User: The target is a stress-response A/B barrel domain-containing protein from Actinomycetota: MNTPGSIVHVVMTQWRADAPSEAFAEIKAIIGRFQAEIPGIVSVVEGASVSTEGLESGFEWALVVTFESKAARDGYLDHPTHLPVAALIGKWAERVVVFDLSA

The starting nanobody, numbered sequentially along its chain, is: AVQLQASGGGFVQPGGSLRLSCAASGFTSSVPFMNWFRQAPGKEREFVSEILVIGGITYYADSVKGRFTISRDNSKNTVYLQMNSLRAEDTATYYCAKEDVNIKIFELRTYWGQGTQVTVSS

This is the structural model for those sequences.
């Protein structure tokens, strides 16, 4: 259940064909630390698409982070625990979309 | 302009050690990866090691795991490759590279430095 003023931050990627499994493992490991190390996170979910509709348009993976406030989201974007994930995505993603919504 | 200078190569006997360094200047506000590649005569350039500067996350090619260690000195924008237990097949020109990620737009740029020769022979 989201509180008033919460932000849902959605990231989707299509990976480069040469992206190594070590990069995915590292991304997953760091995301596992998000809630403990980054203030204001309500929930974190990441994973590959399990859709049966075939409408992913080539996107393969998503990260969804729910923040208690805009301030928490803004702090996350520059937080040292988050920056390595952003860099790994930037290196290994062929395409990235980011979509934030109020909940 | 981004400039990369690799140094520390030389001649060494099998089983010996060398430490390569790569000094970088002209850094941007992007989040960098620093890499080592090598190229033996008649072969394609191959990946050796990588460090993501923020967080100190490292990766190694299987052929060098346990023998080579990548590290960095935050105060000097310098990365190192400590090469131990060197073998004849490690003979190559070693290159450093910088891969800048602009995390605001998810764009990657790669910059290459000059190489340094490592020769392992008895």
């Amino acid at each position: 259940m989201n509180t008033p003023g919460s932000i849902v931050h959605v990231v989707m990627t299509q990976w480069r064909a040469d992206a190594p499994s070590e990069a995915f493992a590292e991304i997953k490991a760091i995301i596992g630390r998000f809630q403990a190390e980054i203030p204001g996170i309500v929930s974190v979910v990441e994973g590959a698409s399990v859709s049966t509709e075939g409408l992913e348009s080539g996107f393969e993976w998503a990260l969804v982070v729910t923040f208690e406030s805009k301030a928490a989201r803004d702090g996350y974007l520059d937080h040292p625990t988050h920056l390595p994930v952003a860099a790994l995505i930037g290196k290994w993603a062929e395409r990235v979309v980011v979509f934030d919504l109020s909940a | 302009a981004v400039q990369l200078q690799a140094s520390g190569g030389g001649f060494v006997q099998p089983g010996g050690s060398l430490r390569l360094s790569c000094a970088a200047s002209g850094f941007t506000s992007s989040v960098p990866f620093m890499n080592w590649f090598r190229q033996a005569p008649g072969k394609e350039r191959e990946f050796v090691s990588e460090i993501l500067v923020i967080g100190g996350i490292t990766y190694y090619a299987d052929s060098v795991k346990g023998r080579f260690t990548i590290s960095r000195d935050n105060s000097k924008n310098t990365v190192y490759l400590q090469m131990n237990s060197l073998r004849a097949e490690d003979t190559a020109t070693y290159y450093c590279a910088k891969e800048d990620v602009n995390i605001k737009i998810f764009e990657l740029r790669t910059y290459w430095g000059q190489g340094t020769q490592v020769t392992v022979s008895s």

Model: All structures and binding effects here are computed, and would need experiments to confirm them.

User: With that nanobody as the parent, how does F33Q/I57N/K104H fare?

Model: It is far inferior by the score. In the parent, F33 in CDR1 packs against target A87, L88 and K91, and I57 in CDR2 against target E26, while K104 makes no steady contact. The variant cannot be placed reliably, so lost hydrophobic packing is only a possible cause.

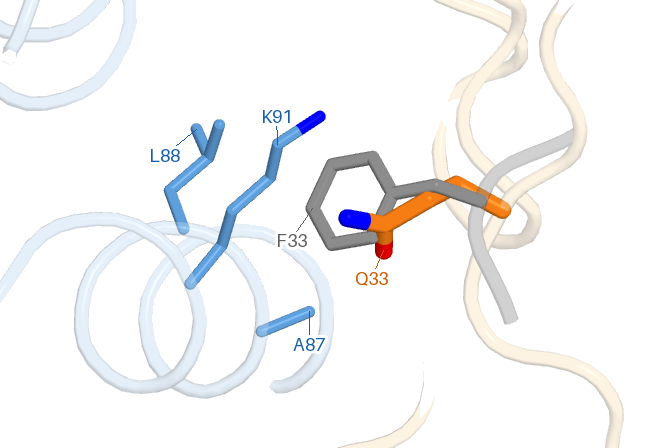
F33Q is overlaid on the parent's pose near A87, L88 and K91, with the old side chain gray, the new one orange and target residues blue. In every panel, a dashed line is a polar contact in that particular model; only those that persist from model to model count as bonds in the text.

User: What about V31Y/I57N/Y59H/I103Y?

Model: By the score, this is also far inferior. The parent's V31, I57, Y59 and I103 touch target A87, E26, E22 and A86, respectively. Tyrosines might crowd the small helical alanines, but no dependable pose shows this.

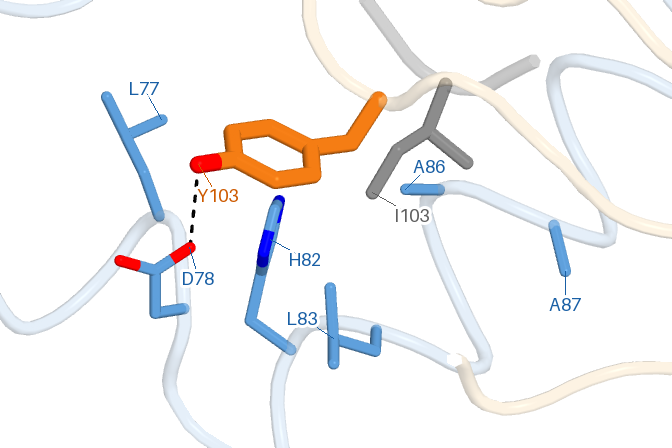
I103Y is shown with target L83, A86 and A87.

User: And I54D/Y59E/V101G/I103V?

Model: That variant is inferior by the score, and its placement is uncertain. The parent's I54 lies on target L83 and P84, and Y59 on target E22, so acids may suit neither site. In CDR3, glycine removes a side chain that meets target A87, G90 and K91, and valine shortens the one on target A86.

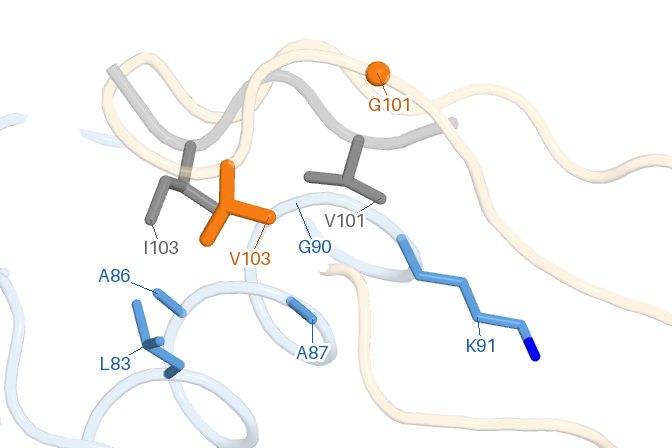
I103V and V101G appear beside target A86, A87, G90 and K91.

User: What does N35R/I57V/E99R/K104L do?

Model: It gives a design far inferior by the score. The parent's E99 in CDR3 forms a salt bridge with target K91, which binder N35 also grazes. Arginines at these positions would plausibly repel that lysine, though the new contacts are unresolved.

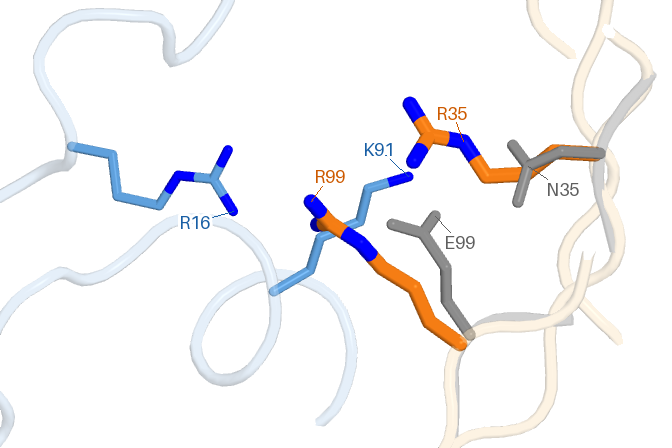
E99R and N35R are overlaid on the parent's pose near target R16 and K91.

User: How about I54P/I57L/E99H/V101I?

Model: The score rates it far inferior, and no trustworthy pose emerges. Histidine lacks the negative charge that pairs binder E99 with target K91, and proline may distort CDR2, but these effects cannot be separated.

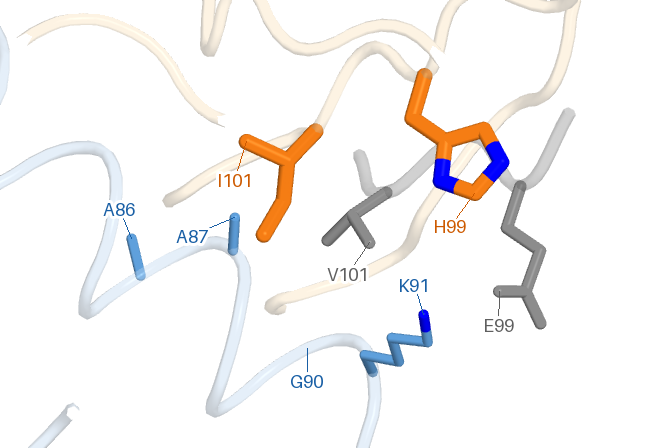
V101I and E99H are drawn with target A87, G90 and K91.

User: What happens with F33D/I54W/I103F/L108D?

Model: It is inferior by the score. The parent's F33 and L108 both pack against target K91. Aspartates offer that lysine opposite charge but little nonpolar surface, which may be a poor trade. The model leaves their contacts, and those of the new aromatic rings, unsettled.

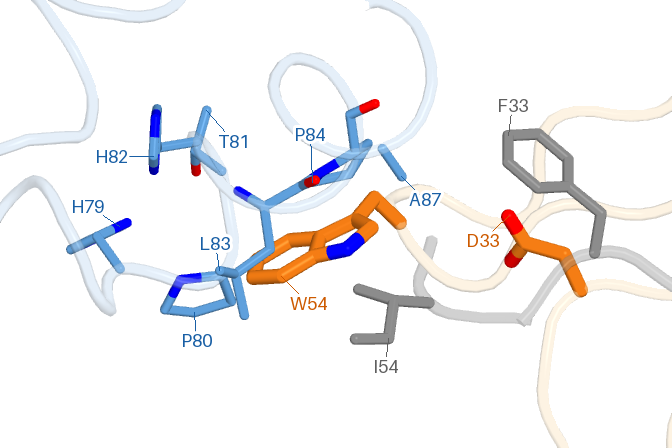
I54W and F33D are overlaid on the parent's pose near target L83, P84 and A87.

User: And V31Y/F33L/Y59K/K104R?

Model: This one is far inferior by the score. It replaces the binder rings lying on target A87, L88 and K91 (F33) and on target E22 (Y59), and adds bulk at binder position 31. Without a reliable pose, the cause stays open.

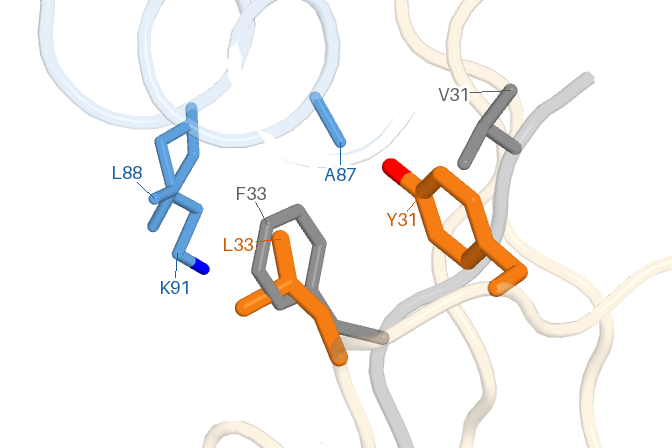
F33L and V31Y are shown by target A87, L88 and K91.

User: How does F33S/L52S/Y59N compare?

Model: It is far inferior to the parent by the score, with no clear docking position. Binder L52 normally covers target P84 and A87, next to the patch under binder F33. Small polar serines probably leave that helical surface uncovered.

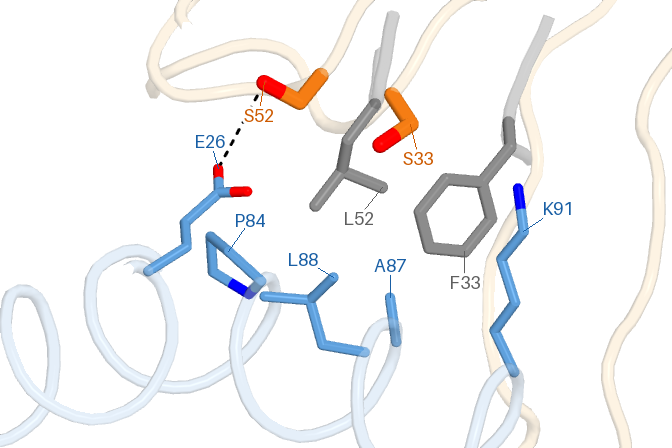
F33S and L52S appear with target P84, A87, L88 and K91.

User: What about P32N/I103T/L108M?

Model: It is superior by the score and becomes the parent. Binder T103 keeps the contact with target A86, and M108 the one with target K91. Position 32 in CDR1 has no steady contact before or after, and binder V101 loses its packing against target G90 and K91. The contacts do not explain the gain.

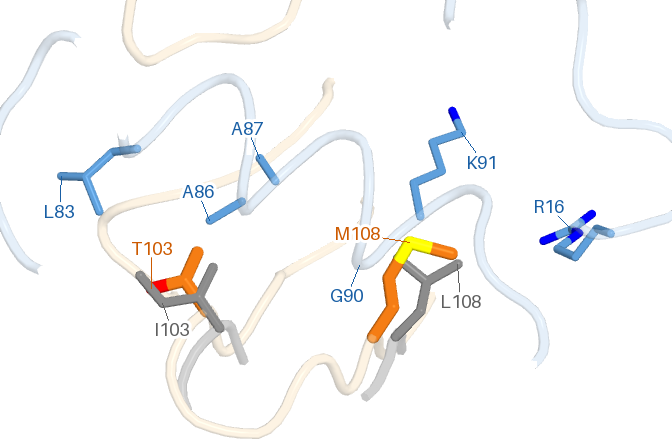
I103T and L108M are drawn near target A86 and K91.

User: And I54V/G56D/T103I/M108L?

Model: By the score this is superior, so it is the new parent, differing from the start by P32N/I54V/G56D. Binder V54 touches target L83 and P84, where the previous parent's I54 reaches only L83, and binder L52 gains target L88. The restored I103 and L108 keep their partners, and D56 has no steady one. A closer CDR2 fit may help, although no mutation is isolated.

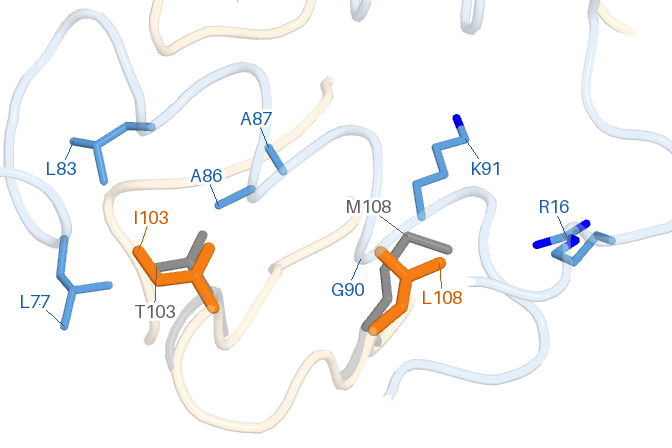
T103I and M108L are shown beside target A86 and K91.

User: What does I57L/E99L/F106G/E107S do?

Model: The result is far inferior by the score. Binder F106 in CDR3 packs against target A86, I89, G90 and V96, whereas glycine only brushes G90. Binder L99 loses the salt bridge to target K91, while L57 retains target E26. The missing ring and charge are the likely costs.

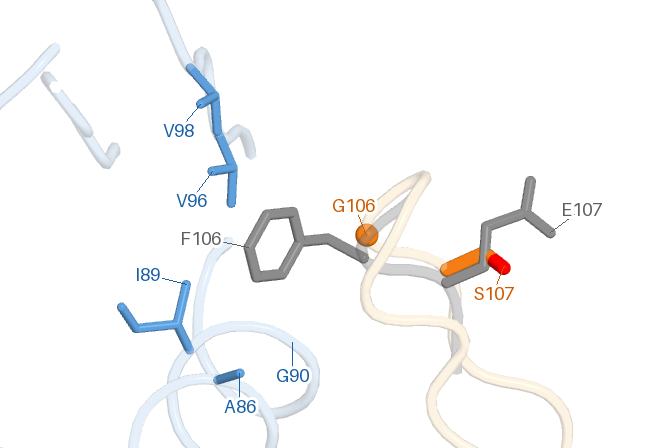
F106G and E107S appear with target A86, I89, G90 and V96.

User: How about V31F/I103F/F106Y/L108Y?

Model: It too is far inferior by the score. Of the phenylalanine's partners, binder Y106 keeps only target V96, and Y108 merely skims target R16 and K91. Binder F31 shifts from target A87 to L83, F103 adds target A87, and binder D62 approaches the like-charged target E22. The added bulk seems to displace the nanobody.

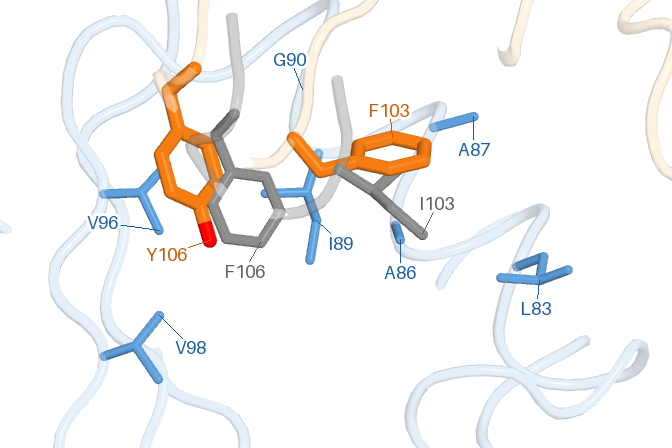
F106Y and I103F are drawn with target A86, A87, I89 and V96.

User: And Y59N/V101I/I103M?

Model: The score marks it as far inferior. Binder I101 packs more fully against target A87 and G90, and M103 adds A87, but N59 hardly reaches target E22 and L52 loses target L88. Extra CDR3 packing apparently cannot offset the CDR2 losses.

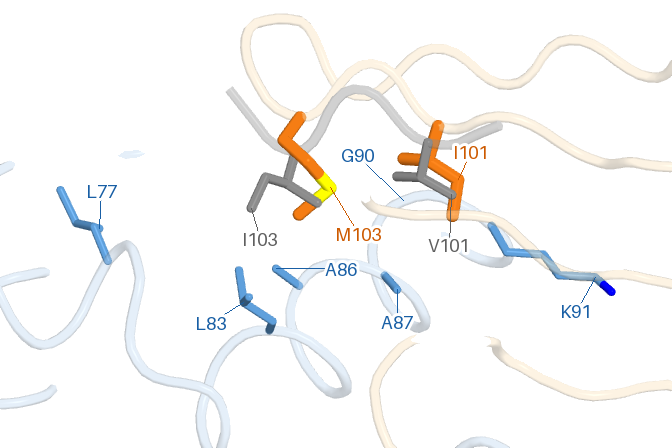
I103M and V101I are shown near target A86, A87 and G90.

User: What happens with Y59D/I103L/F106L?

Model: This variant is inferior by the score. Binder D59 loses target E22, perhaps through charge repulsion. L103 stays on target A86, and L106 holds target A86 and V96 but gives up I89 and G90, suggesting that leucine underfills the site. Binder L108 gains target G90, while V31 and L52 lose target A87 and L88, respectively.

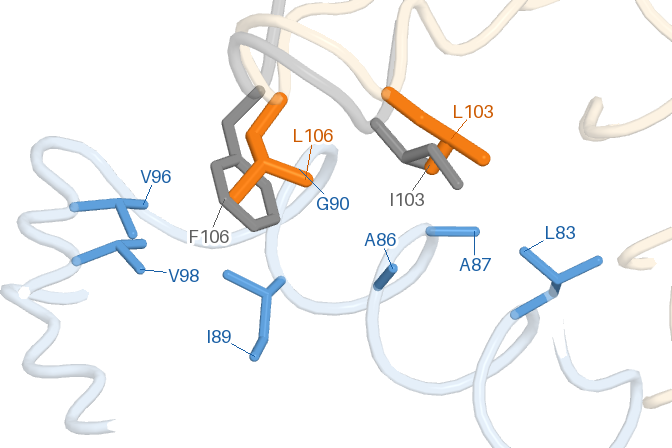
F106L and I103L appear beside target A86, I89, G90 and V96.

User: How does D56G/N102D/I103T/R109T fare?

Model: It comes out inferior by the score. Binder T103 still meets target A86, and the other mutated positions have no steady contact before or after, so the contacts leave this unexplained.

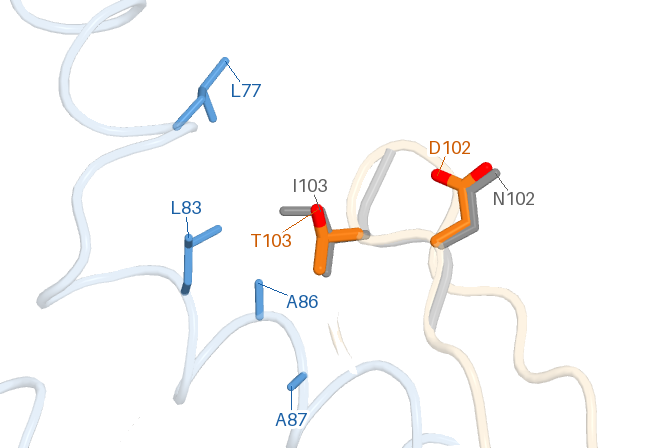
I103T and N102D are drawn with target L83, A86 and A87.

User: What about G55E/V101K/I103L?

Model: By the score it is far inferior, and it has no reliable pose. The parent's G55 grazes target P84, and V101 grazes target A87 and G90. Long charged side chains may fit poorly against this nonpolar stretch.

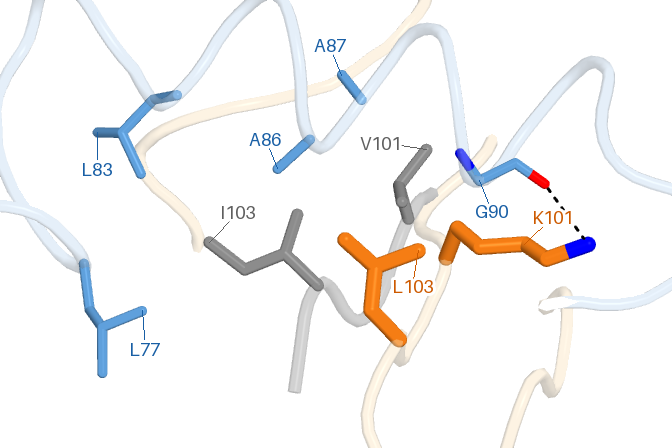
I103L and V101K are shown by target A86, A87 and G90.

User: And V31F/F33Y/E99Y?

Model: That is far inferior by the score. It removes the binder's E99 salt bridge to target K91 and enlarges side chains resting on target A87. Either could matter, but the variant's contacts cannot be predicted with confidence.

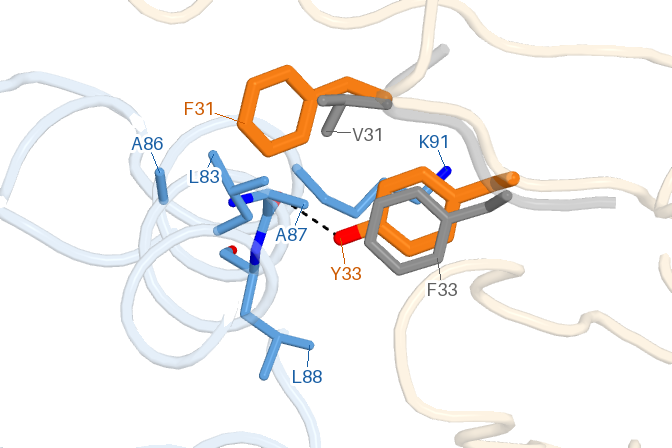
F33Y and V31F appear near target A87, L88 and K91.

User: What does F33I/V54Y/Y59F/L108G do?

Model: It is far inferior by the score. Binder I33 loses target L88, G108 loses target K91, and L52 loses target A87, while Y54 keeps its partners. Binder F59 gains target E26, I57 gains target I30, and V101 gains target G90. Thinner packing around target A87, L88 and K91 probably outweighs these additions.

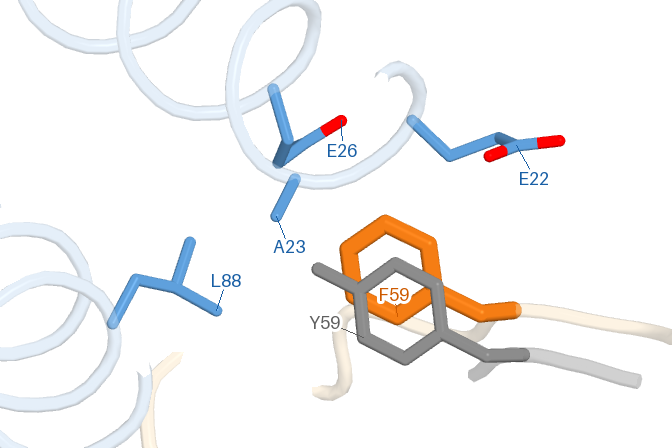
Y59F is drawn with target E22, A23, E26 and L88.

User: Which design is best overall?

Model: P32N/I54V/G56D, which is far superior to the start by the score and has a moderately confident predicted interface: AVQLQASGGGFVQPGGSLRLSCAASGFTSSVNFMNWFRQAPGKEREFVSEILVVGDITYYADSVKGRFTISRDNSKNTVYLQMNSLRAEDTATYYCAKEDVNIKIFELRTYWGQGTQVTVSS

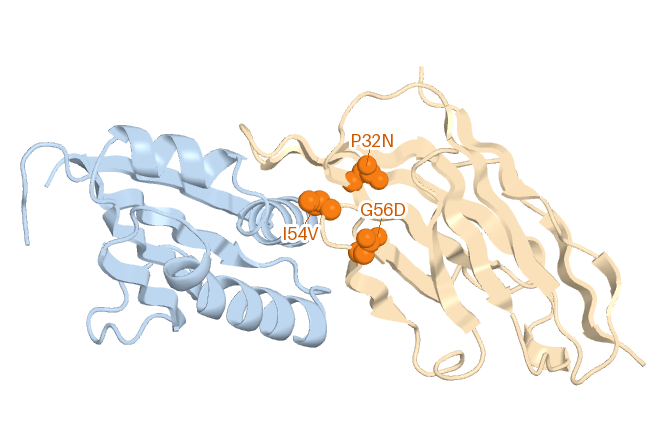
The whole complex shows the target in pale blue, the binder in pale orange and the side chains of P32N/I54V/G56D as orange spheres.

User: What does this target want from a binder?

Model: The predictions favor nonpolar cover over the target helix from L83 to K91: aliphatic side chains at binder V31, L52, V54, I103 and L108, and phenylalanines at 33 and 106, the latter also reaching target strand residue V96. They favor the acidic binder E50 and E99 pairing with target K91, and binder I57 and Y59 resting on target E26 and E22. Binder N32 and D56 belong to the best design without steadily touching the target.

They disfavor variants that remove the binder's charge at 99, replace F33, Y59 or F106, put an aromatic ring at 31, or bring charges onto the nonpolar part of the helix. Because the mutations come in groups, each single-position preference remains an inference.